The target is hydrogenase maturation factor HybG, a small bacterial protein that helps nickel-iron hydrogenases mature; the chain used here may be only one domain of it.

Target sequence: MCIAWPMRLLEILPDHYGVAELDGVRRRVGLRLLSEVKVGDYVLVHAGYAIEKIDSAEAVTQLEILAELKAGVVKRA

The site is a patch of strands and loops. The strands supply the target's Y17, R27, R28, V29, G30, H46, Y49, I51 and E52, and the loops supply I3, R32, L33, A47 and G48. It therefore mixes greasy and aromatic surface with three arginines and one acidic residue.

The binder is a nanobody, a single antibody domain that reads its target mainly through three loops, CDR1, CDR2 and CDR3. Residues are numbered straight along each chain, not by an antibody scheme.

Starting binder: QVQLVESGGGSVQAGGSLRLSCAASGYAYGDNIMAWFRQAPGKGDERVAVILTIDGFTNYADSVKGRFTISQDNAKNTVYLQMNSLKPEDTALYYCASFTEDPEYPEKINWGQGTQVTVSS

Here is the predicted structure of the unmutated complex.
Amino acid sequence: MCIAWPMRLLEILPDHYGVAELDGVRRRVGLRLLSEVKVGDYVLVHAGYAIEKIDSAEAVTQLEILAELKAGVVKRA
Amino acid sequence: QVQLVESGGGSVQAGGSLRLSCAASGYAYGDNIMAWFRQAPGKGDERVAVILTIDGFTNYADSVKGRFTISQDNAKNTVYLQMNSLKPEDTALYYCASFTEDPEYPEKINWGQGTQVTVSS
């Protein structure tokens, strides 16, 4: 039940938006739910909105879990 | 179309408590981001608390952590903000917002009209 995707913030845009990236895919994300962010920060994105800022170590951990799910490695029969 | 109606605001002495409600109508069961914001006189908006209705994830502004709790009652399509240990600095217009994905306007936000909270010293 993973409901949020770890993405890296590449650009801050006007009006509380930004551009974030996951696996080379860039998308516009809403930043209004966060108080302070900077380019290079990792954020959890749900439904097009960043909901939490996470540190880089936590982001790496979550990206590793996501990669294992894509490969089917963590599925138990 | 989402409609949001806040209630529960009022005046209270410092150290007191209030519980705000935000009743939502017009949205389907599922995946909403609900948030409380506040605007004090002469200040910009501050995000106070957020909840994901699907799994109950929450996040808070540092200024309210440990004092405020956001919660939900999905059967009533209502979110709450329990505000304890209120301070004069918490005086503001409190309003809720619904952040839903819209295929044409992915940043669409539905705002309530707000309820006033006044905390006297």

All structures and outcomes below are computed by a structure prediction model; no assay has measured any of them. Each variant is compared with the reference, meaning the best design so far. A variant predicted to bind better becomes the new reference with all its swaps; otherwise its swaps are dropped.

Compared with the reference, here the starting binder, does F57→M + F99→M improve binding to the target?

Result: No, predicted binding declines by a large margin. In the reference, F57 in CDR2 lies against the target's I51 and E52, while F99 in CDR3 covers R32, L33 and Y49. The model finds no reliable placement for the variant, so its new contacts can't be read. Methionine is greasy but has no aromatic ring, which may matter at either position.

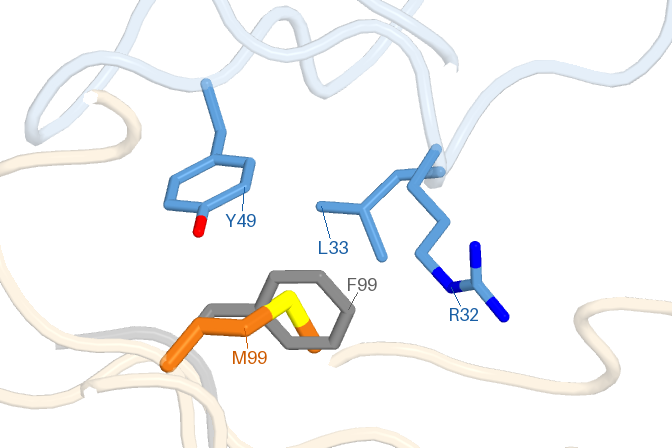
Close-up of F99→M, with the old side chain in gray, the new one in orange and the target's R32, L33 and Y49 in blue. Dashes in these pictures mark polar contacts in a single prediction; only those that persist from model to model count as bonds in the text.

True or false: compared with the reference, I33→T + F99→E changes binding very little.

Result: False; binding is predicted to deteriorate greatly. The binder's I33, in CDR1, nestles among the target's L33, H46 and Y49, and F99 sits on R32, L33 and Y49. Again the variant has no dependable pose. Both swaps put polar groups where greasy side chains were, a likely cost, though their shares can't be separated.

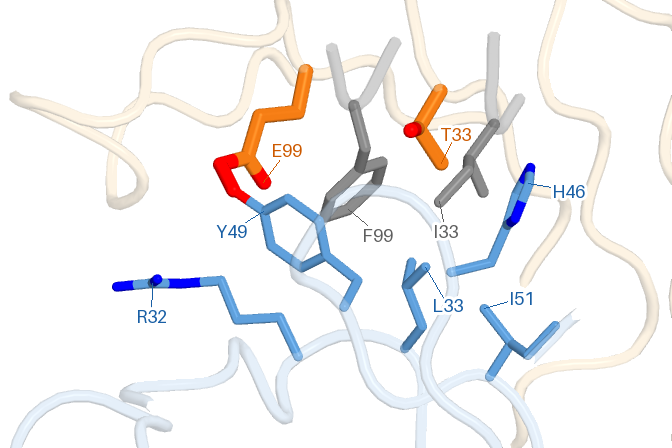
Close-up of I33→T and F99→E beside the target's R32, L33, H46, Y49 and I51.

Give a verdict on I33→L + D55→L + F99→Y + I109→R: tighter, looser or the same?

Result: Looser, by a wide margin, in the model's estimate. I33 and F99 have the contacts already described, D55 in CDR2 touches the target's I3, and I109 in CDR3 only grazes R32 and Y49. The variant's pose is unreliable. One plausible problem is the new arginine, which brings positive charge towards the target's R32, but four swaps came together and none can be singled out.

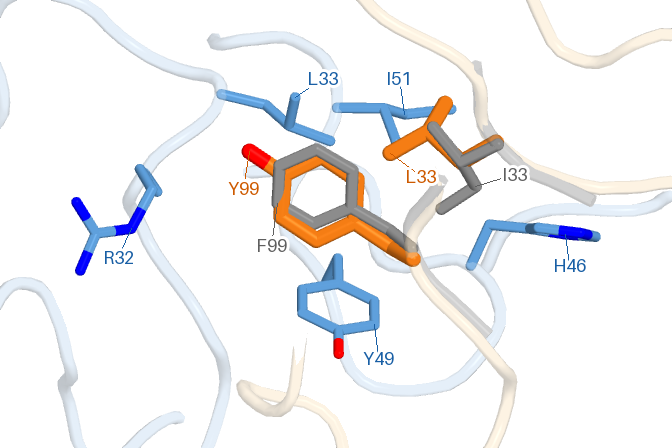
Close-up of I33→L and F99→Y, the variant laid onto the earlier design's pose, with the target's R32, L33, H46, Y49 and I51.

Could D31→N + F57→L strengthen the binder's hold on the target?

Result: No, the model predicts weaker binding, plainly though not drastically so. In the reference, D31 in CDR1 hydrogen-bonds to the target's H46, and F57 rests on I51 and E52. No trustworthy pose shows what replaces them. Asparagine lacks aspartate's charge and leucine lacks phenylalanine's ring; either loss could contribute.

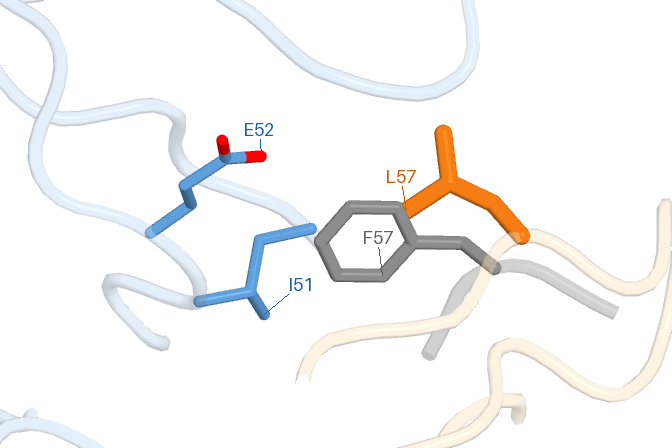
Close-up of F57→L beside the target's I51 and E52.

Is binding better than the reference's with L52→N + E107→D?

Result: No, predicted binding falls sharply. L52 in CDR2 fills in against the target's I3, H46 and I51. E107 in CDR3 touches Y17, forms a salt bridge with R28, and hydrogen-bonds to Y49 through its own backbone. The variant can't be placed with confidence. Asparagine is a polar substitute on a largely greasy spot, while aspartate keeps the charge on a shorter side chain; the two effects remain entangled.

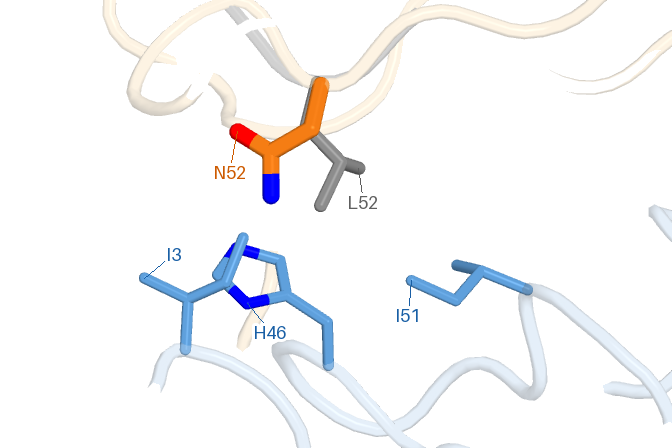
Close-up of L52→N, the variant laid onto the earlier design's pose, with the target's I3, H46 and I51.

True or false: G56→P + T100→S makes very little difference to binding.

Result: False; binding is predicted to improve, and both swaps enter the reference. Position 56, in CDR2, has no steady contact with the target before or after. Position 100, in CDR3, only grazes the target's Y49 in both versions. The contacts don't explain the gain, and neither swap can claim it alone.

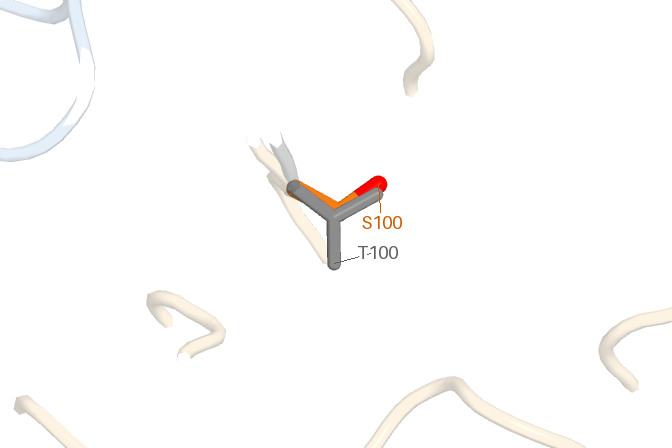
Close-up of T100→S in the binder's CDR3.

What is the verdict on L52→D + N59→L: tighter, looser or the same?

Result: Looser, and by a lot, according to the prediction. In the current reference L52 lies on the target's I3 and H46, and the side chain of N59, also in CDR2, hydrogen-bonds to the backbone of I51. The variant yields no pose worth reading. Aspartate puts charge in a greasy contact and leucine cannot make a side-chain hydrogen bond, so both swaps are suspects.

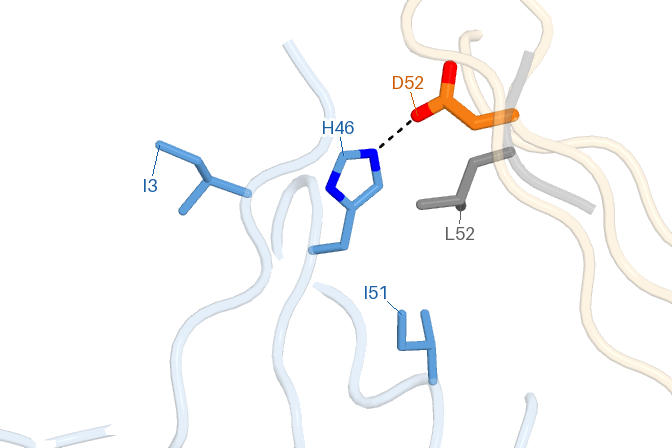
Close-up of L52→D beside the target's I3, H46 and I51.

Would V50→A + D55→E + E107→D + I109→R boost binding?

Result: No, binding is predicted to weaken, by a plain margin. This time the pose can be read. In CDR2, A50 loses V50's contact with the target's L33, while E55 still touches I3 as D55 did. In CDR3, D107 gives up the salt bridge with R28 and only skims D15, Y17 and R32. R109 lies close to R32, where two positive charges should repel. The blame can't be divided among the four.

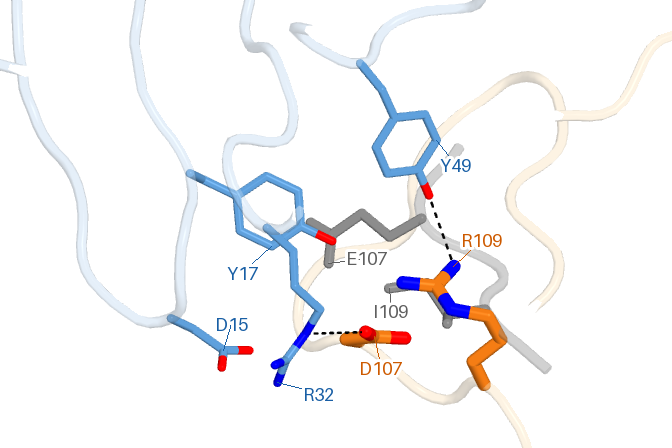
Close-up of E107→D and I109→R, the old binder laid onto the new pose, with the target's D15, Y17, R32 and Y49.

Against the same reference, does D55→N + F57→Y + E107→L + I109→E improve binding?

Result: Yes, binding is predicted to improve, and all four swaps are carried forward. N55 keeps the contact with the target's I3. Y57 touches I3 and I51 and adds a hydrogen bond to E52. L107 gives up the salt bridge with R28 but spreads over Y17, R28, V29, G48 and Y49. E109 forms a salt bridge with R32, a sensible pairing of opposite charges. There are costs too: L52 loses I3, N59 loses its bond to I51, and the backbone hydrogen bond from P106 to Y49 disappears. The gain belongs to the set.

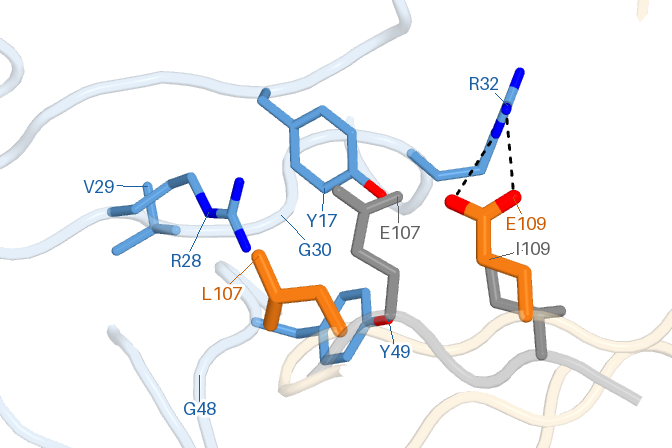
Close-up of E107→L and I109→E beside the target's Y17, R28, V29, G30, R32, G48 and Y49.

True or false: Y57→L + S100→D leaves binding nearly unchanged.

Result: False; binding is predicted to deteriorate greatly. L57 merely brushes the target's I51, losing Y57's contact with I3 and its hydrogen bond to E52, which leucine's side chain cannot make. D100 stays at the margin, near A47 and Y49. The whole pose shifts: N59 now bonds to E52, but D31 loses H46 and N55 loses I3. With two swaps and a moved binder, the cause stays uncertain.

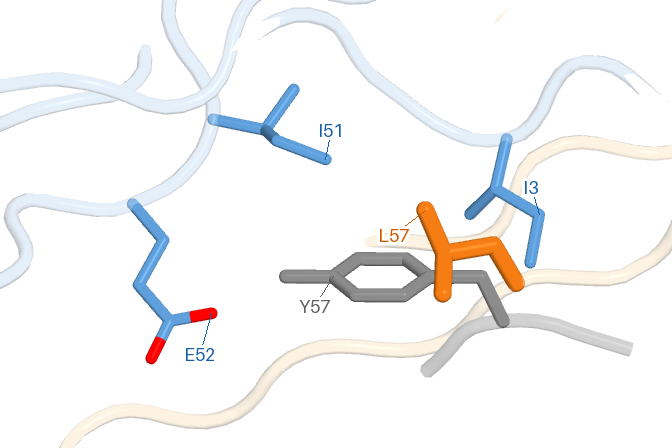
Close-up of Y57→L beside the target's I3, I51 and E52.

Give a verdict on I33→S + L107→V: tighter, looser or the same?

Result: Looser, with a large predicted loss. I33 sits among the target's L33, H46 and Y49, and L107 covers Y17, R28, V29, G48 and Y49. The variant has no firm pose. Serine is small and polar, and valine is a little smaller than leucine, so both may fill their greasy surroundings less well.

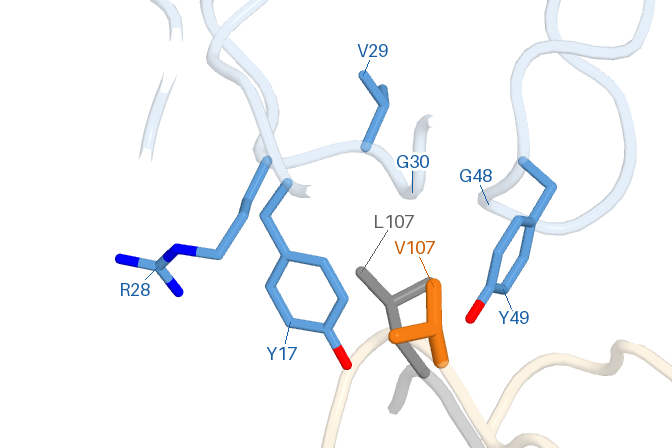
Close-up of L107→V beside the target's Y17, R28, V29, G30, G48 and Y49.

Could I54→H + F99→D + S100→W + K108→I raise the binder's affinity for the target?

Result: No, predicted affinity drops severely. F99 is the main contact here, lying on the target's R32, L33 and Y49. I54 in CDR2 skims H46, S100 skims Y49, and K108 in CDR3 hydrogen-bonds to Y49 through its backbone. No reliable pose emerges. Trading an aromatic ring for a small charged group at 99 is one likely fault, unproven among four swaps.

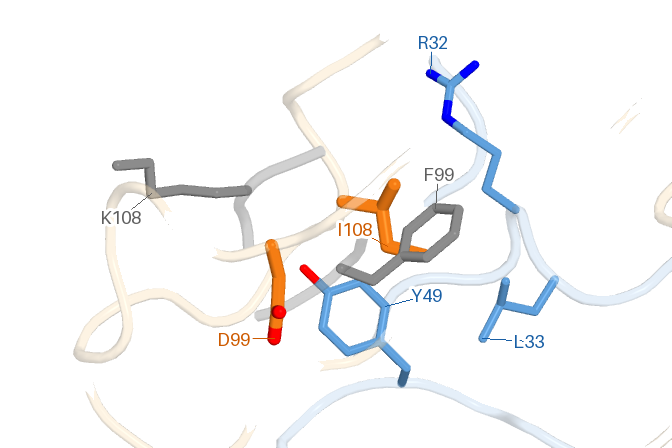
Close-up of F99→D and K108→I beside the target's R32, L33 and Y49.

Does L52→Q + F99→L bind better than the reference?

Result: No, predicted binding drops heavily. In this reference L52 touches the target's H46, and F99 keeps its place on R32, L33 and Y49. The model can't settle the variant's pose. Leucine at 99 is still greasy but not aromatic, and glutamine at 52 is polar; either change could hurt.

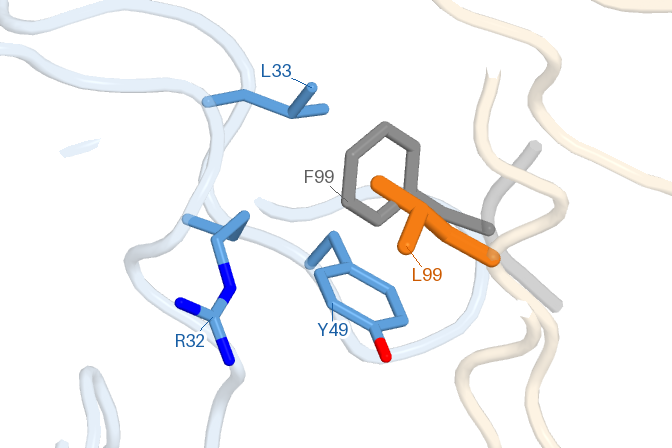
Close-up of F99→L beside the target's R32, L33 and Y49.

True or false: L52→Y + I54→V + Y57→R + L107→R barely alters binding.

Result: False; binding is predicted to worsen greatly. L52 and I54 both meet the target's H46, Y57 contacts I3, I51 and E52, and L107 covers Y17, R28, V29, G48 and Y49. The new pose is too uncertain to read. An arginine at 107 would bring positive charge towards the target's R28, a probable penalty, but three other swaps came with it.

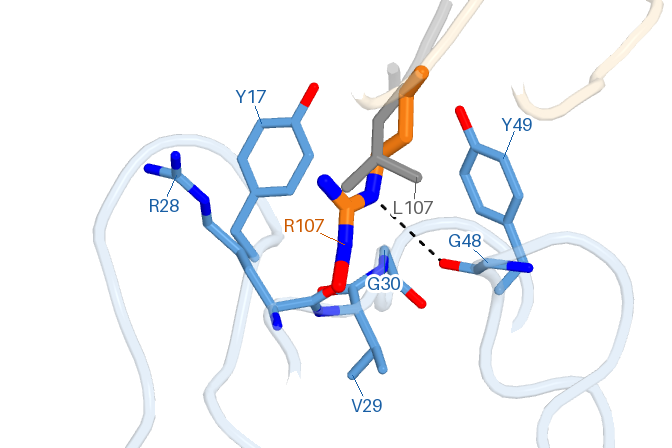
Close-up of L107→R beside the target's Y17, R28, V29, G30, G48 and Y49.

What is the verdict on Y29→D + P106→V: tighter, looser or the same?

Result: Tighter, the model predicts, and both swaps join the reference. Neither position, 29 in CDR1 or 106 in CDR3, has a steady contact with the target before or after. Elsewhere, E101 loses its contact with the target's G48 and L107 its contact with R28. Nothing in these contacts accounts for the gain.

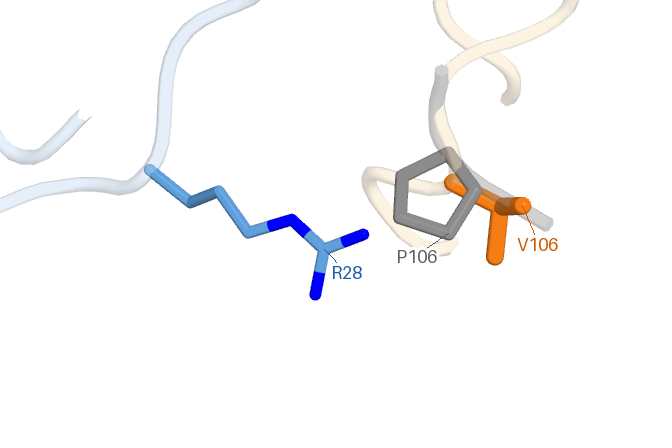
Close-up of P106→V beside the target's R28.

Could G30→H + D31→I boost binding?

Result: No, binding is predicted to stay level, so the reference stands. H30, like G30, has no steady contact with the target. I31 loses D31's hydrogen bond to the target's H46, as expected for a side chain that can't form one. I33 also loses I51 and I54 loses H46, while N32 gains A47. That gain may offset part of the loss.

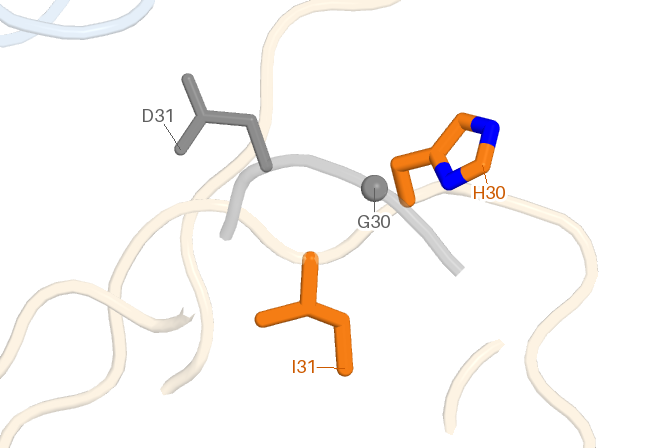
Close-up of G30→H and D31→I in the binder's CDR1, the old binder laid onto the new pose.

The best design overall is therefore the reference set by Y29→D + P106→V, which also carries G56→P, T100→S, D55→N, F57→Y, E107→L and I109→E. Its predicted binding is far better than the starting binder's, though its modelled interface earns only moderate confidence.

Final sequence: QVQLVESGGGSVQAGGSLRLSCAASGYADGDNIMAWFRQAPGKGDERVAVILTINPYTNYADSVKGRFTISQDNAKNTVYLQMNSLKPEDTALYYCASFSEDPEYVLKENWGQGTQVTVSS

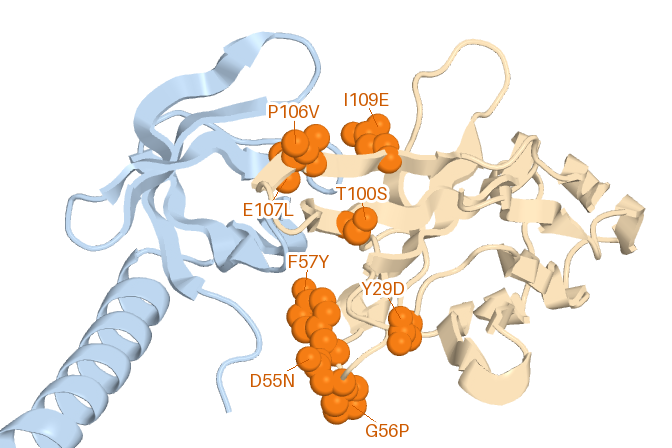
The whole final complex, with the target in pale blue, the binder in pale orange, and the side chains that differ from the start as orange spheres.

What does this target want from a binder? The predictions favor a greasy, aromatic core. Keep phenylalanine at binder position 99, over the target's R32, L33 and Y49: methionine, leucine, tyrosine and acidic replacements all appear in losing variants. Keep isoleucine at 33 and leucine at 52, where every replacement tried also lost. These swaps always had company, so the evidence is consistent rather than conclusive.

At 57, tyrosine looks best, since it can touch the target's I3 and I51 and also hydrogen-bond to E52; methionine, leucine and arginine all came with losses. At 107, leucine suits the patch around the target's Y17, V29, G48 and Y49, while aspartate, valine and arginine featured in weaker variants.

Charge should answer the target's arginines. In the final model, E109 pairs with R32 and E101 with R27, whereas arginine at 109 was in two losing variants. Position 31 seems more tolerant, because isoleucine there, alongside G30→H, left predicted binding level. Finally, the gains that came with swaps at 29, 56, 100 and 106 have no explanation in the contacts, so treat them as worth keeping, not as rules.